Student: The target is a cytosolic protein from Bacillaceae.

Target sequence: MGIKDFFSNRSETSERHPNDALKTHYFKATKEQAFTEAKAVLQKHYQGEVVTNSPERGEFVYQVKSPKKALIVVTVVSVRAYKTAVDFSVSTETPLPVDFGYSKKIIGTVYSDIQNKLTLIGTGISEQF

Starting minibinder: MSEKEVVEKLFSLKSKLKNRKITESTIKELKEIMENYDEYFSRLESIFLRGMYDMMVKQLKAQ

Modelled complex:
Amino acid sequence: MGIKDFFSNRSETSERHPNDALKTHYFKATKEQAFTEAKAVLQKHYQGEVVTNSPERGEFVYQVKSPKKALIVVTVVSVRAYKTAVDFSVSTETPLPVDFGYSKKIIGTVYSDIQNKLTLIGTGISEQF
Amino acid sequence: MSEKEVVEKLFSLKSKLKNRKITESTIKELKEIMENYDEYFSRLESIFLRGMYDMMVKQLKAQ
């Protein structure tokens, strides 16, 4: 039994994720703009609260209370002027090994809404640079 | 602690948080795992545990 057993039932974005929708998205924005927008989108779509807020580190945790309980870890990293990566990790409270796509839907929804306000530069590390 | 023992403790702490059974001892146990076994966790996992910690602190203060 390993650490992954505790963190099961989560979806994470990553630079090399095999699912394109879960690859790290890069935006033409400052870290502060991307951080603020990611938080606003989560608060708009999901009843809950920010339980950890570290804008200096580019990190926050959002606790979703409705429609299904989840914890969402958001990281925001500026890689250069007006090029900022946004990553998510979504964990649900179900003891089941699957969450029926809920965590993936959260990530897709949040990325899609961020793109309405901030210009998407690309996804994953190799396509950008 | 072994990786297995850390995981079992994390499940116990998560159960206490879900059932609103948080004490100062509970919070201390999680903090010790975060500080002494950080090498077991990716960056995102570490941030998740910080979120759990902050939820525990908030829950204890609401009593």

Tutor: All structures and outcomes here are computed predictions, with nothing measured experimentally.

Student: What does G51V do to the binder?

Tutor: Predicted binding is reduced. Gly51, in binder helix 3, only grazes the target's Val51, Thr52 and Val61. With valine, the binder cannot be placed reliably; perhaps branching so near the backbone fits poorly. The starting design remains the template, our best so far.

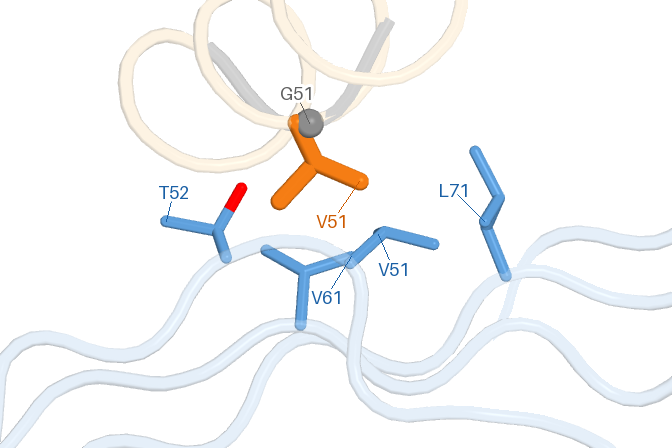
G51V overlaid on the template's pose, with the old residue gray, the new orange, and target Val51, Thr52 and Val61 blue. Here and below, any dashes link polar atoms that lie close in one sampled model; only those that persist from model to model count as bonds in the text.

Student: And Y40D, in helix 2?

Tutor: It is predicted to bind worse. Binder Tyr40 rests against target Ile3, a hydrophobic contact that a short, charged aspartate probably cannot replace, though the new pose is uncertain.

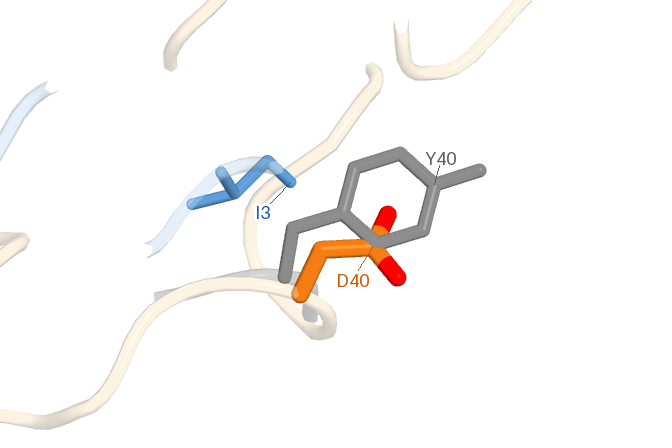
Y40D beside target Ile3.

Student: What about G51Y?

Tutor: Predicted binding is essentially unchanged, so the template stays. Tyrosine reaches target Val51, Val61 and Leu71. Binder Arg43 and Leu44 gain contacts while Phe48 and Met55 lose some, so the effects may cancel.

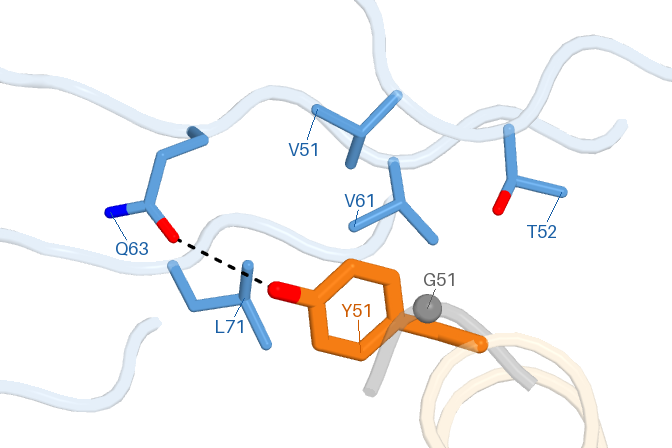
G51Y with target Val51, Val61 and Leu71.

Student: How does L10I fare, in helix 1?

Tutor: The modelled interaction gets much weaker. Binder Leu10 lies against target Phe6, and isoleucine leaves no dependable pose. Both are hydrophobic and equally large, which suggests that shape matters.

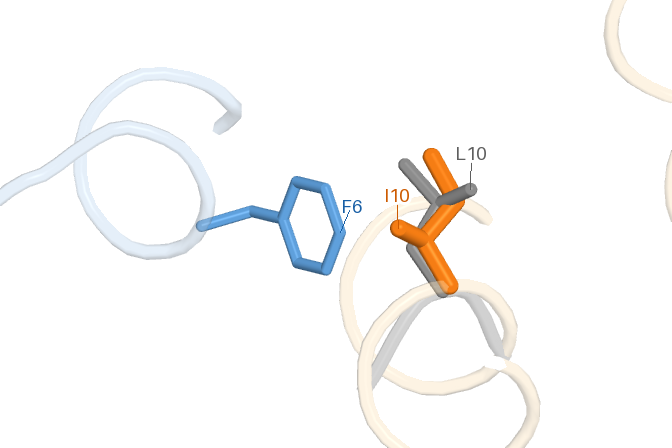
L10I overlaid on the template's pose, beside target Phe6.

Student: And D54F, in helix 3?

Tutor: That is expected to hurt. Binder Asp54 hydrogen-bonds to target Thr52, which a phenylalanine side chain cannot do. This may explain it, but the new arrangement is too uncertain to read.

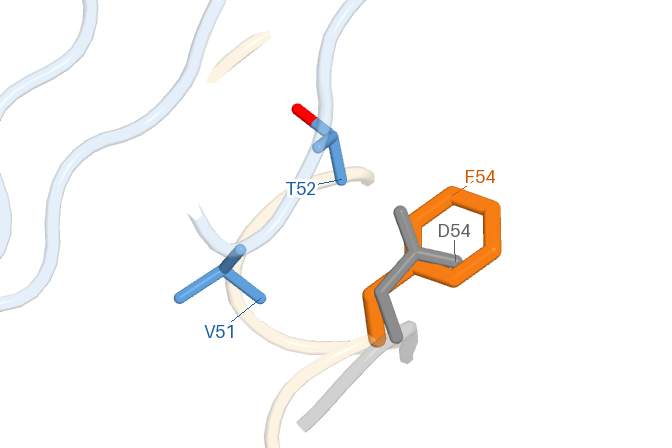
D54F near target Val51 and Thr52.

Student: What happens with L44K?

Tutor: Predicted binding is greatly improved, and this design becomes the template. In helix 3, Leu44 touches only target Ser89, whereas lysine also lies against Val73, Asp87 and Phe88 on the target's strands. Its long chain probably covers more surface, and its positive charge may suit Asp87, although no salt bridge is modelled.

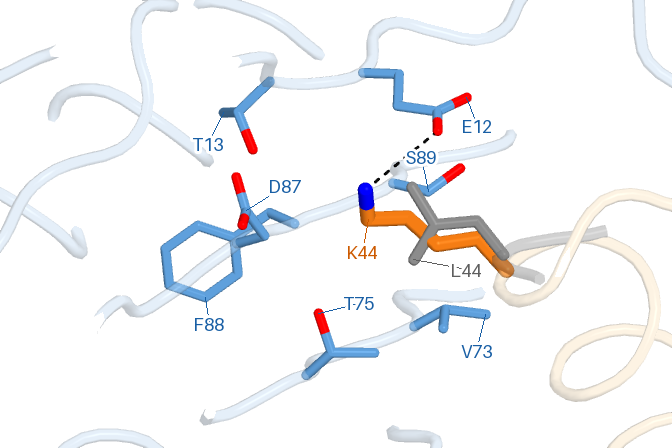
L44K with target Val73, Asp87, Phe88 and Ser89.

Student: What does F48Y do on that template?

Tutor: It is predicted to bind better and is carried forward. This helix 3 ring keeps target Phe6, Phe7, Leu71 and Ser91 as partners and loses Val73. No hydrogen bond appears for the added hydroxyl, so the contacts do not explain the gain.

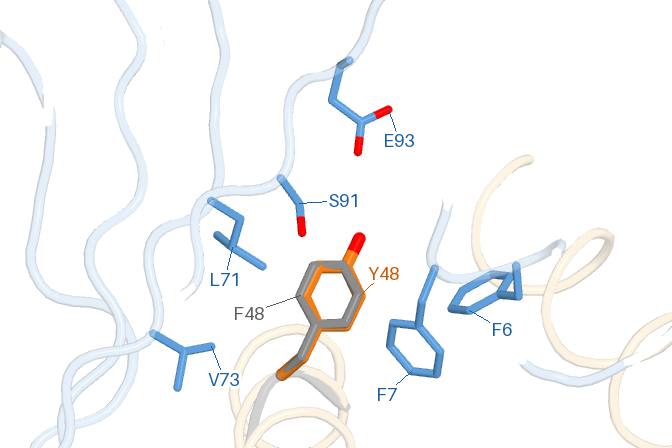
F48Y among target Phe6, Phe7, Leu71, Val73 and Ser91.

Student: And T26D?

Tutor: Predicted binding stays about level, and the mutation is not kept. Neither residue at this helix 2 position makes lasting contact with the target. Binder Lys44 loses target Phe88 and binder Met52 loses target Phe6, apparently at little cost.

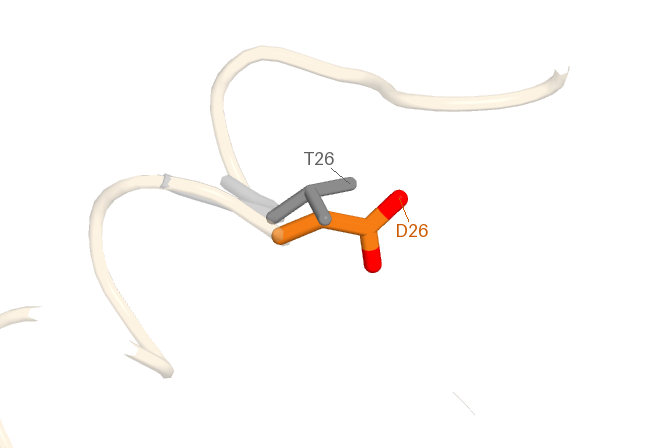
T26D, with no target residue close enough to draw.

Student: What about Y48M?

Tutor: Predicted binding is sharply reduced. Methionine keeps target Phe7, Leu71 and Ser91 and adds Val73, but loses Phe6. Binder Arg43 also gives up contacts with target Arg57 and Glu59. A flexible chain may be a poor substitute for a ring beside the target's phenylalanines.

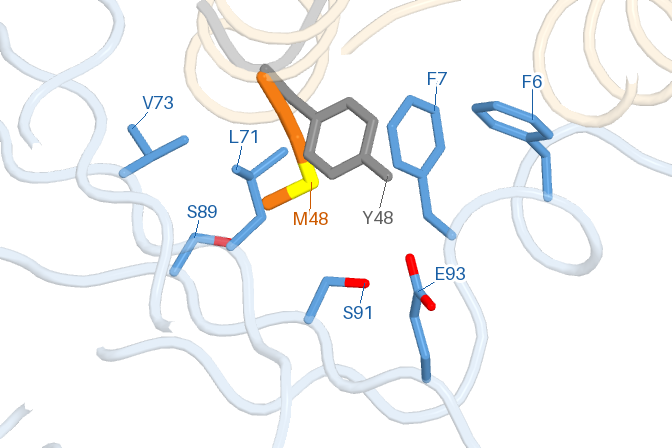
Y48M with target Phe6, Phe7, Leu71, Val73 and Ser91.

Student: How does G51K compare with the template?

Tutor: It is predicted to bind far worse. Glycine's light contacts give way to a complex with no trustworthy arrangement. Since tyrosine is tolerated on the earlier template, size alone seems an unlikely cause; burying a charge near target Val51 and Val61 may be the problem.

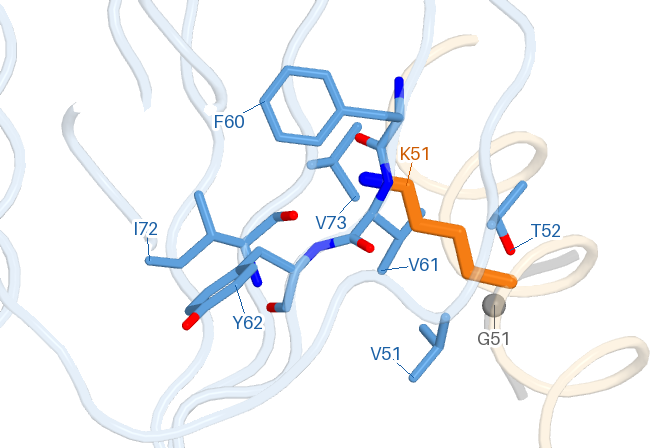
G51K overlaid on the template's pose, near target Val51, Thr52 and Val61.

Student: And Y48Q?

Tutor: The modelled interaction weakens greatly. Glutamine hydrogen-bonds to target Ser91 and touches Phe7, Leu71 and Val73, but loses Phe6, while binder Lys44 parts from target Asp87. The polar bond apparently cannot make up for the ring.

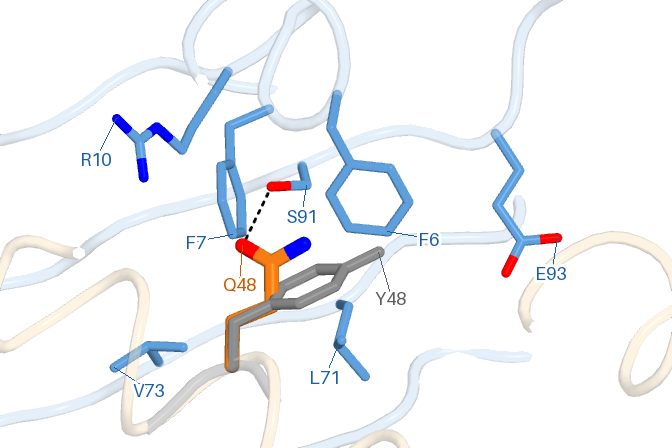
Y48Q with target Phe6, Phe7, Leu71, Val73 and Ser91.

Student: What does L10V do?

Tutor: It is expected to hurt considerably. Valine still touches target Phe6, but binder Glu3 loses its contact and backbone hydrogen bond with target Ile3, and binder Val7 loses target Met1. New contacts form, including binder Val6 with target Ile3, so the shorter side chain may change how helix 1 sits.

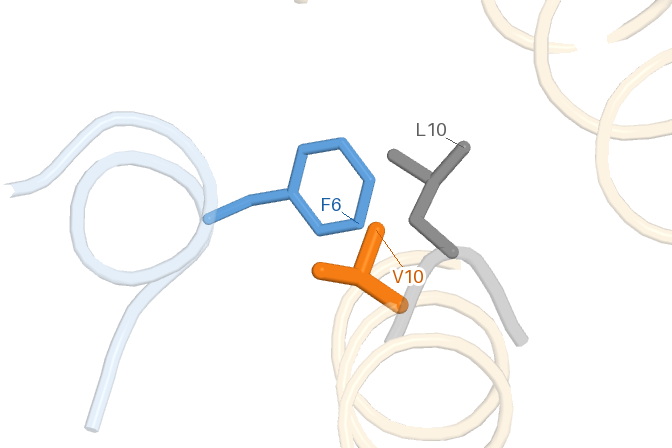
L10V beside target Phe6.

Student: And E45K, in helix 3?

Tutor: Predicted binding falls steeply. Binder Glu45 forms a salt bridge with target Arg10. Lysine still touches target Phe7 and Arg10 and adds Ile3, but brings like charges together, probably turning attraction into repulsion.

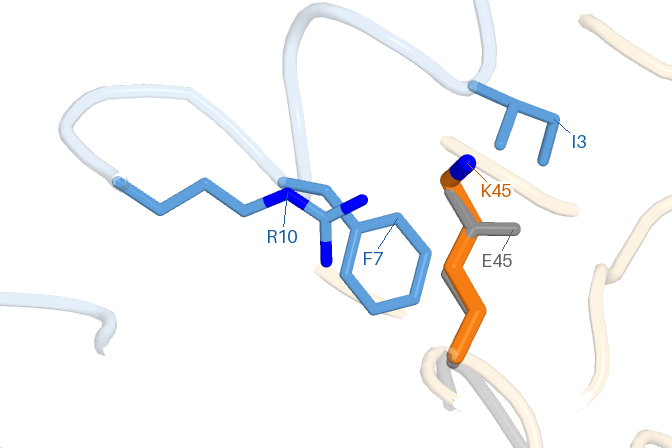
E45K with target Ile3, Phe7 and Arg10.

Student: What about L10I again, now on the L44K/F48Y template?

Tutor: It is predicted to bind worse here too. Isoleucine keeps target Phe6, yet binder Phe41 and Leu49 lose target Phe7, and binder Met52 loses Phe6. Like valine, isoleucine branches next to the backbone, which may disturb the helix or its fit.

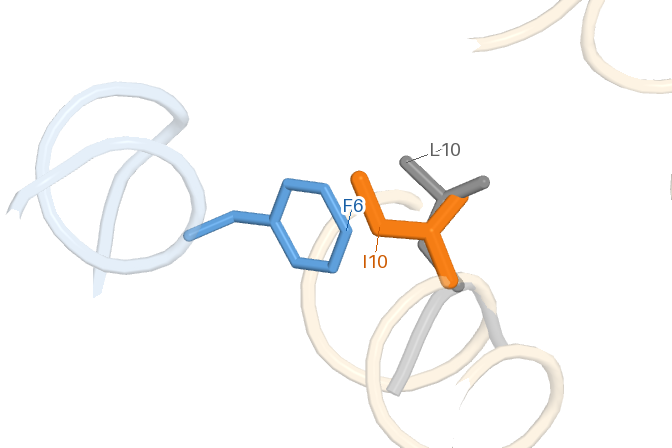
L10I next to target Phe6.

Student: How does L49M fare?

Tutor: The modelled interaction gets stronger, making this the template. In helix 3, Leu49 touches target Phe7, while methionine reaches both Phe6 and Phe7, plausibly because it is longer and more flexible. Binder Tyr48 gains target Val73, although binder Phe41 and Met52 lose target Phe7 and Phe6, respectively.

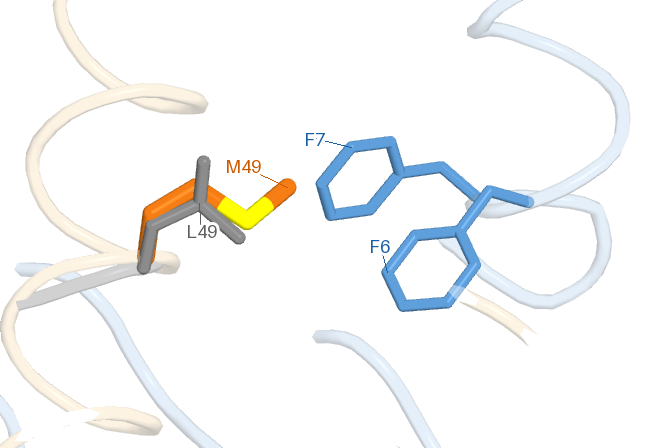
L49M with target Phe6 and Phe7.

Student: And Y48I?

Tutor: Predicted binding is much reduced. Isoleucine keeps target Phe7 and picks up Arg10, but loses Phe6, Leu71 and Val73. It seems unable to span the target's helix and strands as tyrosine does.

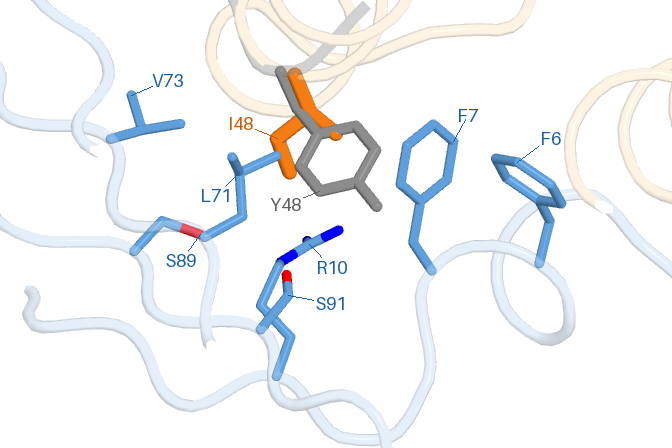
Y48I with target Phe6, Phe7, Arg10, Leu71 and Val73.

Student: What does E3D do, in helix 1?

Tutor: That design is predicted to bind far worse. Binder Glu3 touches target Gly2 and Ile3 and hydrogen-bonds to the Ile3 backbone. Aspartate retains only the packing against Ile3, probably being too short for the bond despite its identical charge. Binder Met49 also loses target Phe6, though binder Phe41 and Met52 regain contacts.

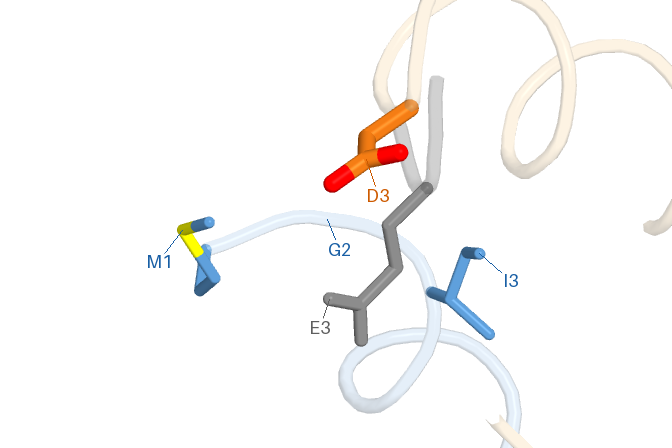
E3D with target Met1, Gly2 and Ile3.

Student: Which design is best overall?

Tutor: L44K/F48Y/L49M, which has a confidently modelled interface and is predicted to bind far better than the start.

Final sequence: MSEKEVVEKLFSLKSKLKNRKITESTIKELKEIMENYDEYFSRKESIYMRGMYDMMVKQLKAQ

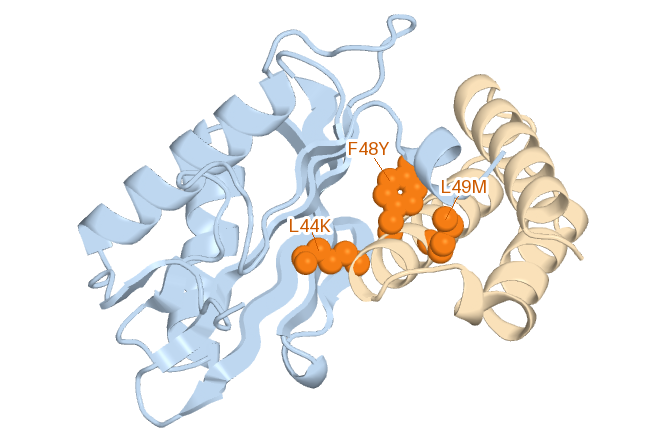
The final complex, with the target pale blue, the binder pale orange and the L44K/F48Y/L49M side chains as orange spheres.

Student: So what does this target want from a binder?

Tutor: The predictions favor hydrophobic cover for the target's helical Ile3, Phe6 and Phe7, extending onto its strands at Leu71 and Val73. On the binder, that means leucine at 10, tyrosine at 40, methionine at 49 and an aromatic ring at 48, preferably tyrosine.

Around that core, they favor binder Lys44 near target Asp87, Glu45 paired with target Arg10, Glu3 reaching the target's Ile3 backbone, and Asp54 bonded to target Thr52. Position 51 can stay glycine, with tyrosine tolerated in the starting design.

They disfavor isoleucine or valine at 10, losing the ring at 48, valine or lysine at 51, aspartate at 3 or 40, phenylalanine at 54, and a positive charge at 45.